# Fitting a nanobody to the surface of PtpB

A protein surface that mixes greasy, polar and charged side chains poses a double problem: a binder must cover the nonpolar atoms while compensating any polar groups it strips of water. We meet this problem on PtpB, a low molecular weight protein-tyrosine-phosphatase from Staphylococcus aureus.

Target sequence: MKILFVCTGNTCRSPLAESIAKEVMPNHQFESRGIFAVNNQGVSNYVEDLVEEHHLAETTLSQQFTEADLKADIILTMSYSHKELIEAHFGLQNHVFTLHEYVKEAGEVIDPYGGTKEMYVHTYEELVSLILKLKDIIC

Starting nanobody (VHH): QLQLVESGGGLVQAGGSLRLSCTASGSTSVMGWFRQGPGKEREFVAYISVSSGSTYYADSVKGRFTISRDNAKNTLYLQMNSLKSEDTAVYYCAALPAYVADSAVVWGKGTRVTVSS

Computed backbone of the complex, before any changes:
Amino acid sequence: MKILFVCTGNTCRSPLAESIAKEVMPNHQFESRGIFAVNNQGVSNYVEDLVEEHHLAETTLSQQFTEADLKADIILTMSYSHKELIEAHFGLQNHVFTLHEYVKEAGEVIDPYGGTKEMYVHTYEELVSLILKLKDIIC
Amino acid sequence: QLQLVESGGGLVQAGGSLRLSCTASGSTSVMGWFRQGPGKEREFVAYISVSSGSTYYADSVKGRFTISRDNAKNTLYLQMNSLKSEDTAVYYCAALPAYVADSAVVWGKGTRVTVSS
């Protein structure tokens, strides 16, 4: 199964989610995209630190979300606005959800961008919780 | 190739207002604003879907900034009210071109906003 995580720039939330999911569920394919990304950028320093500290899968470079990415089995966005933007640009999709909505939780993944290390740690912990619930659903 | 031209930056006192403009040379599906403060990474400010008019704002600007678009002029606006020193940055227009498969985000050259106390 191929699953895409989507956030705005693909340097904070979605690549961190990708690295966590690859570690927790190595038998599935995970990638990430940004709805407003500059291609081939590295992750933020705090994300890289978290990946090293927790021995997660190596981070990937940023990639812009394109029509070809609609071929993924599931698309999981960090927020409702990301989902709405995909739908506004590409039409309604039956396989695009927020990560929270897919695992039957309320809320959105808070954007840590421009914030403190503590905010990134909170984002990491929230993503771990959500991705473990994702594992219970798809495995 | 789609080109974006920003204008409207300048020096303004805290509590003041500015309106930024960005004119696109072609059709777009999404347009938005990003900013880069001194010594900081580029951060998201706001975006708008051209077809639906749906908007989204970063929490740091919600309630103070308004993104809008004039379709006839192919121009994106950012109305910035209640400006704070933390809003000092180079503001970049960004867009996804319409009707182009595998499109990359197009960036403007930026317009500088300085908020003095």

All structures and binding outcomes here are computed, not measured. Numbering runs sequentially along each chain, without an antibody scheme, and CDR1 to CDR3 are the binder's variable loops. Each mutant is compared with the reference, the best design so far. Initially this is the starting nanobody, which has no reliable pose on the target.

## 1. Ser29→Lys and Leu96→Gly

The binder gains a positive charge in CDR1 and loses a greasy side chain in CDR3; neither old residue has assignable contacts. With these replacements, predicted affinity stays equally poor. No dependable pose emerges, so contacts cannot explain the result.

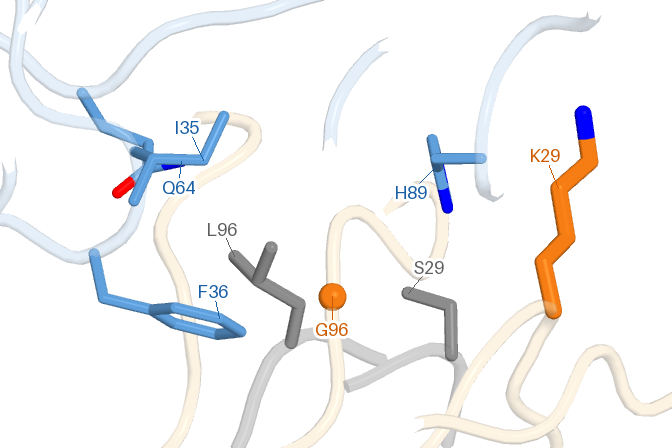
Binder Ser29→Lys and Leu96→Gly, with old side chains gray, new ones orange, and target Ile35, Phe36, Gln64 and His89 blue. In every panel, a dashed line is a polar contact in that particular model; the text counts only contacts that most of the models share.

## 2. Val30→Ile

This CDR1 replacement lengthens a branched side chain by one carbon. In its presence, modelled binding appears just as weak. A little extra bulk here seems insufficient to settle the binder.

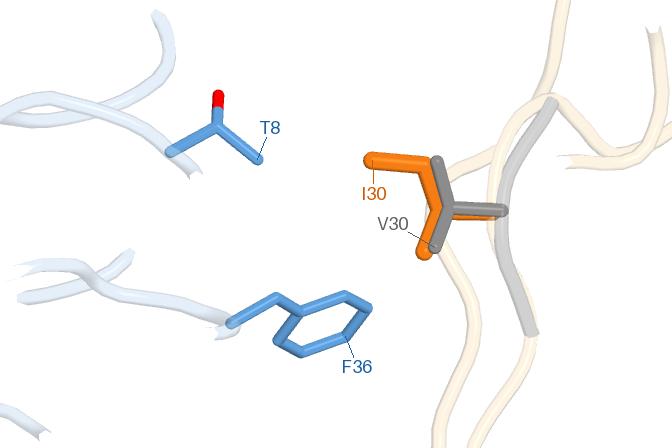
Binder Val30→Ile near target Thr8 and Phe36, with the old binder overlaid on the new pose.

## 3. Val105→Tyr

Late in CDR3, a small aliphatic residue becomes an aromatic one capable of hydrogen bonding. The prediction classifies this mutant as affinity-neutral. Its placement remains uncertain.

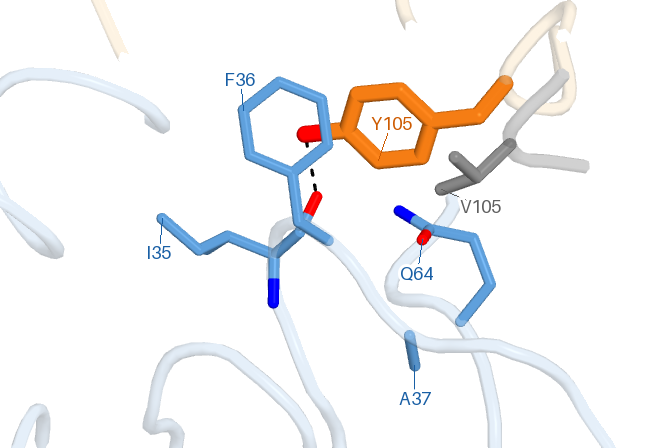
Binder Val105→Tyr with target Ile35, Phe36, Ala37 and Gln64.

## 4. Ser29→Tyr, Tyr47→Leu and Tyr56→Ser

CDR1 gains a ring, while two rings flanking CDR2 are removed. Through these changes, computed affinity holds at its low level. With no trustworthy pose, we cannot tell what the lost tyrosines might contribute.

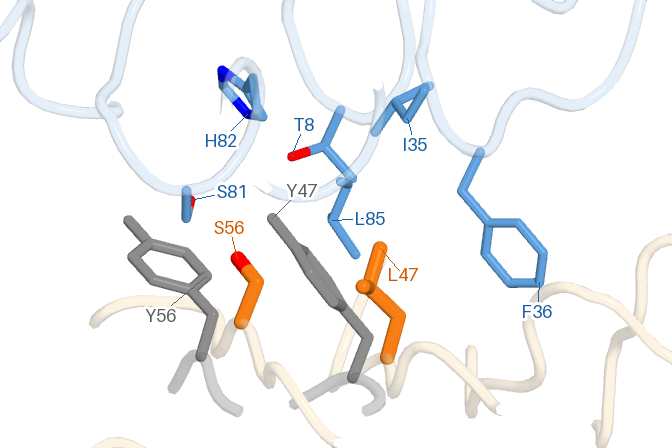
Binder Tyr47→Leu and Tyr56→Ser with target residues including Ile35, Phe36, Ser81 and Leu85.

## 5. Tyr47→Ser, Asp102→Tyr and Val105→Phe

The binder loses a ring beside CDR2 and gains two in CDR3, one displacing an acid. Predicted binding appears unaffected. Adding aromatic surface in this combination yields no definite interface.

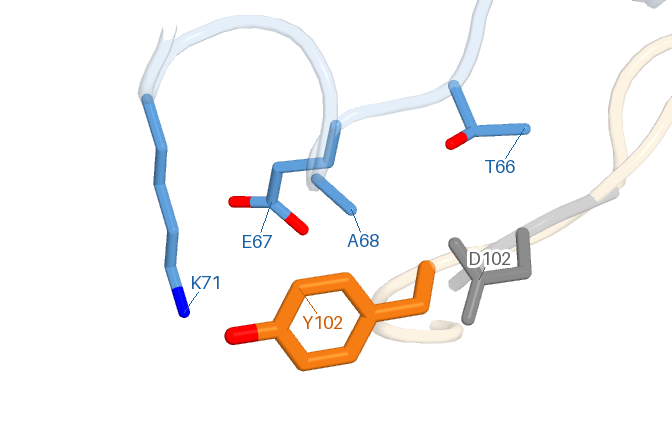
Binder Asp102→Tyr with target Thr66, Glu67, Ala68 and Lys71.

## 6. Asp102→Met

A flexible, nonpolar side chain replaces the CDR3 acid. This mutant is classed as neutral in predicted affinity and remains unplaced. Removing that negative charge is apparently not enough.

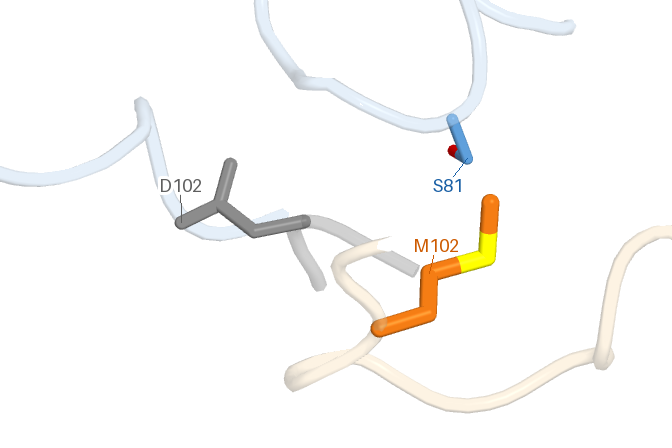
Binder Asp102→Met near target Ser81, with the old binder overlaid on the new pose.

## 7. Tyr56→Thr

Just beyond CDR2, the binder keeps a hydroxyl but gives up a ring. Its expected affinity holds roughly steady. Neither version docks convincingly enough to interpret.

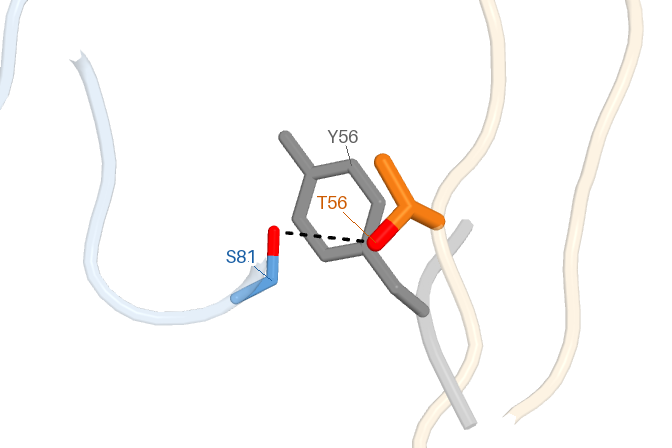
Binder Tyr56→Thr beside target Ser81.

## 8. Val30→Ile, Leu96→Glu and Asp102→Asn

CDR1 grows slightly bulkier, and the negative charge in CDR3 moves from position 102 to 96. With all three present, modelled binding appears as poor as before. The orientation is still unresolved.

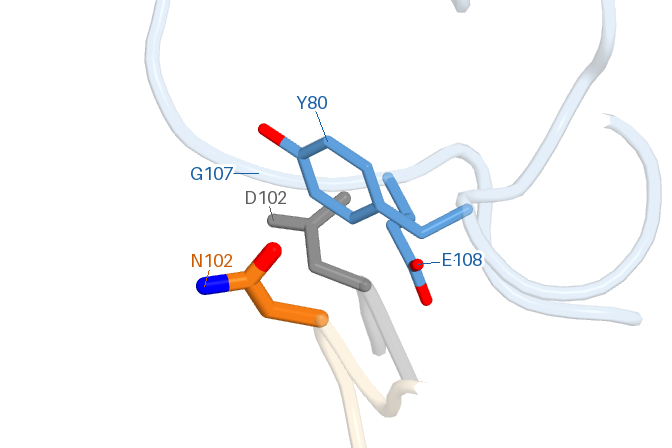
Binder Asp102→Asn with target Tyr80, Gly107 and Glu108, the old binder overlaid on the new pose.

## 9. Gly32→Tyr and Asp102→Thr

A large ring enters the framework after CDR1, and a small, neutral residue replaces the CDR3 acid. The computed classification is affinity-neutral, again without a credible pose. None of the replacements so far is carried forward.

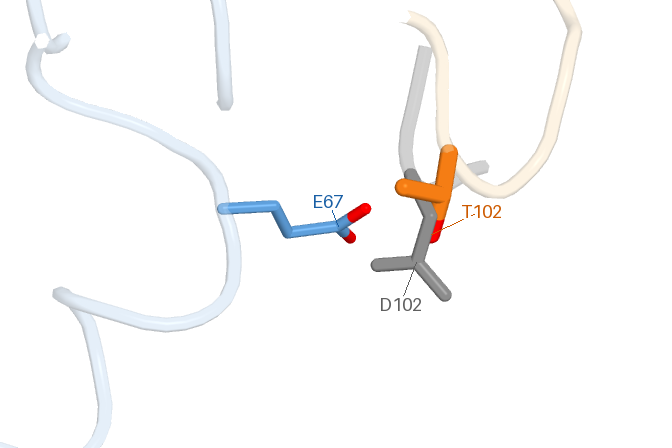
Binder Asp102→Thr near target Glu67, with the old binder overlaid on the new pose.

## 10. Ser51→Lys, Leu96→Tyr and Asp102→Ser

CDR2 gains a positive charge, while CDR3 gains a ring and loses its acid. The old residues have no assignable partners. With these replacements, predicted affinity rises sharply, and this mutant becomes the reference.

Binder Tyr96 lies against target Ile35, Phe36, His89 and Phe90, and hydrogen-bonds to Gln64 and the Ile35 backbone. The backbone of binder Ser102 hydrogen-bonds to target Glu67, whereas Lys51 finds no lasting partner.

Tyrosine plausibly suits this spot because its ring covers nonpolar surface while its hydroxyl can satisfy polar groups. Losing Asp102 may also relieve repulsion from target Glu67, although earlier mutants lacking that acid gain nothing. Since the three replacements arrive together, none can take sole credit.

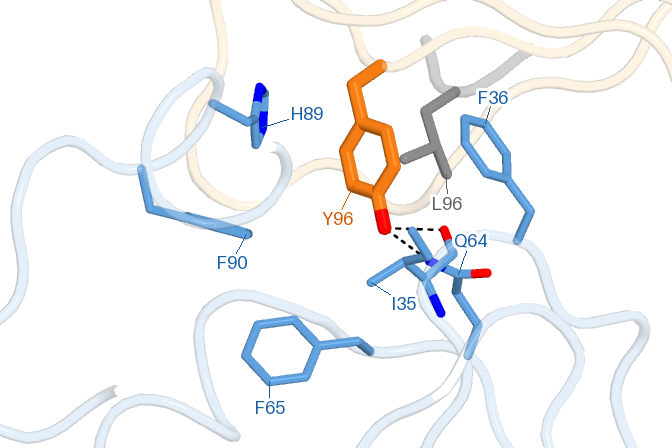
Binder Leu96→Tyr among target Ile35, Phe36, Gln64, Phe65, His89 and Phe90.

## 11. Tyr96→Gln and Ala101→Arg

In CDR3, Tyr96 makes the contacts just described, while Ala101 only grazes target Glu67. In the presence of glutamine and arginine, predicted binding appears greatly diminished, so the reference stands.

The well-defined pose disappears. Glutamine can hydrogen-bond but lacks a broad aromatic face, a likely cause, though the bulky arginine could also interfere.

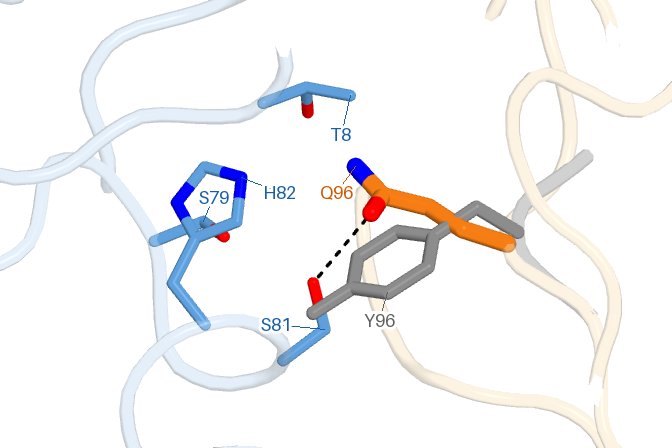
Binder Tyr96→Gln with target Thr8, Ser79, Ser81 and His82, the old binder overlaid on the new pose.

## 12. Tyr99→Ser

This CDR3 tyrosine has no persistent contact with the target. The mutant is predicted to be about affinity-neutral and is not kept.

Serine finds no partner either, suggesting that the ring is dispensable. Elsewhere, binder Glu41 meets target Tyr113, and binder Ala104 meets Gln64 and Thr66. Binder Tyr47 lets go of target Ile35 and Ser81, as Tyr96 does of Phe90. These shifts may cancel.

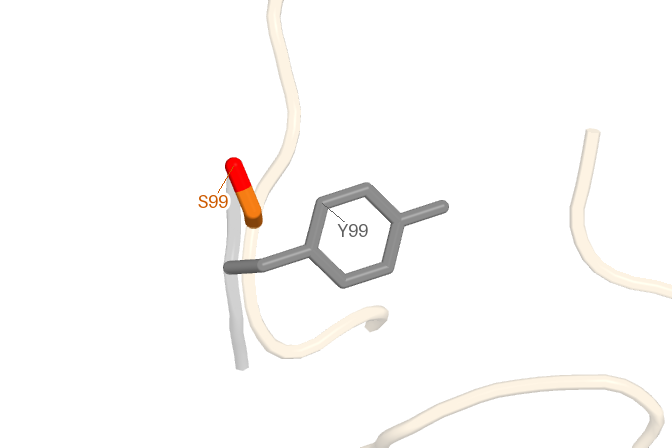
Binder Tyr99→Ser, with no target residue near enough to draw.

## 13. Ser52→Lys

Ser52, in CDR2, does not consistently reach the target. When lysine takes its place, computed affinity holds about steady, and the reference is unchanged.

Lys52 merely brushes target Glu84, perhaps too loosely for the opposite charges to matter. Binder Glu41 gains contacts with target Thr11, Ser44 and Tyr113, while binder Ser29 and Tyr96 lose their packing against His89 and Phe90, respectively.

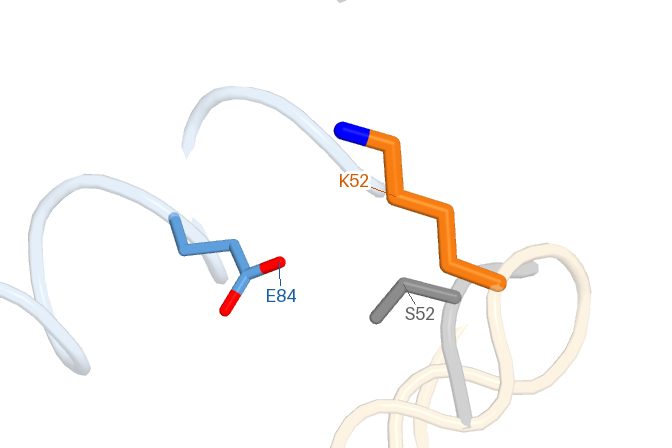
Binder Ser52→Lys near target Glu84.

## 14. Ser49→Leu

Ser49, also in CDR2, makes only glancing contact with target Ala88. With leucine present, predicted binding appears enhanced, and this mutant becomes the reference.

Leu49 rests against Glu84, Leu85 and Ala88 on a target helix. Its larger, nonpolar side chain probably buries surface that serine leaves exposed. The gain comes even though binder Tyr96 loses touch with target Phe90.

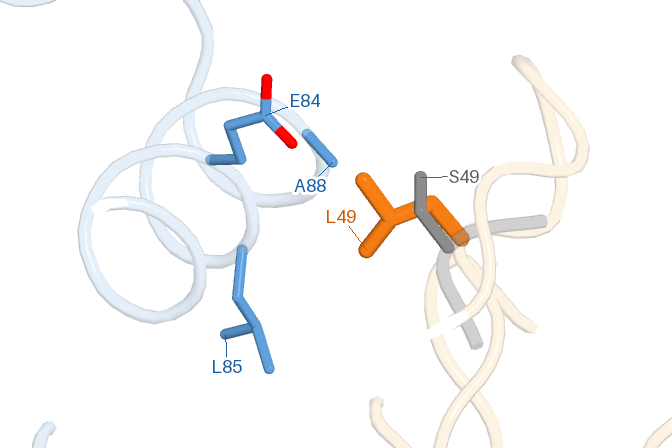
Binder Ser49→Leu with target Glu84, Leu85 and Ala88.

## 15. Ser52→Lys and Tyr99→Ser

Two familiar replacements are combined, now alongside Leu49; neither old residue holds a stable target contact. The prediction classifies this mutant as slightly affinity-enhancing, and both are kept.

Binder Lys52 now forms a salt bridge with target Glu84, while Ser99 skims target His89. Leu49 may help position CDR2 for the charge pair, which would explain why lysine brings no gain earlier. Neither replacement is tested alone in this background, however, so the credit remains uncertain.

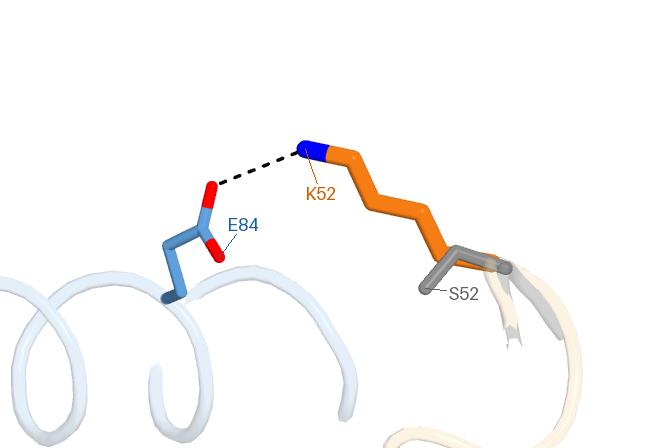
Binder Ser52→Lys beside target Glu84.

## What PtpB asks of a binder

Mutant 15 is the best design overall, with a confidently modelled interface and far better predicted binding than the start. It carries Ser49→Leu, Ser51→Lys, Ser52→Lys, Leu96→Tyr, Tyr99→Ser and Asp102→Ser.

Final sequence: QLQLVESGGGLVQAGGSLRLSCTASGSTSVMGWFRQGPGKEREFVAYILVKKGSTYYADSVKGRFTISRDNAKNTLYLQMNSLKSEDTAVYYCAAYPASVASSAVVWGKGTRVTVSS

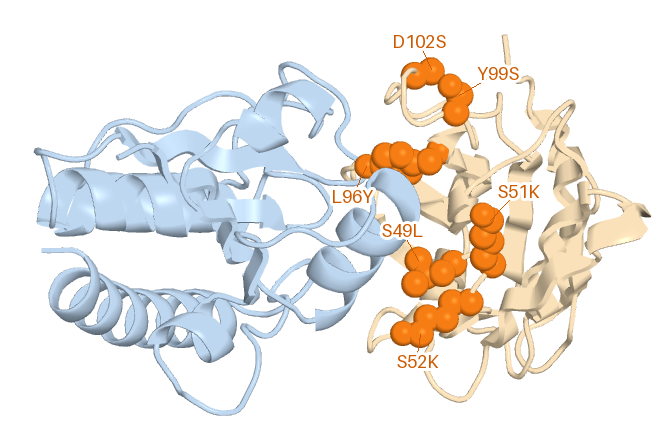
The final complex, with the target pale blue, the binder pale orange and side chains that differ from the start as orange spheres.

The predictions favor a nonpolar cradle for target Phe36, built from binder Val30, Phe34, Tyr47, Ala94, Tyr96, Val105 and Trp107. At position 96 they favor a ring that can also hydrogen-bond. Binder Tyr47 plays a similar double role at target Ser81, although no mutant isolates its value.

Along the target helix bearing Glu84, the predictions favor an aliphatic side chain at binder position 49 and, more tentatively, a positive charge at 52. Position 99 appears to need no ring, and neither Lys51 nor Ser102 has a separately demonstrated benefit. The clearest change to avoid is giving up Tyr96 while placing arginine at 101. Added bulk or charge seems to pay only where it reaches a complementary partner.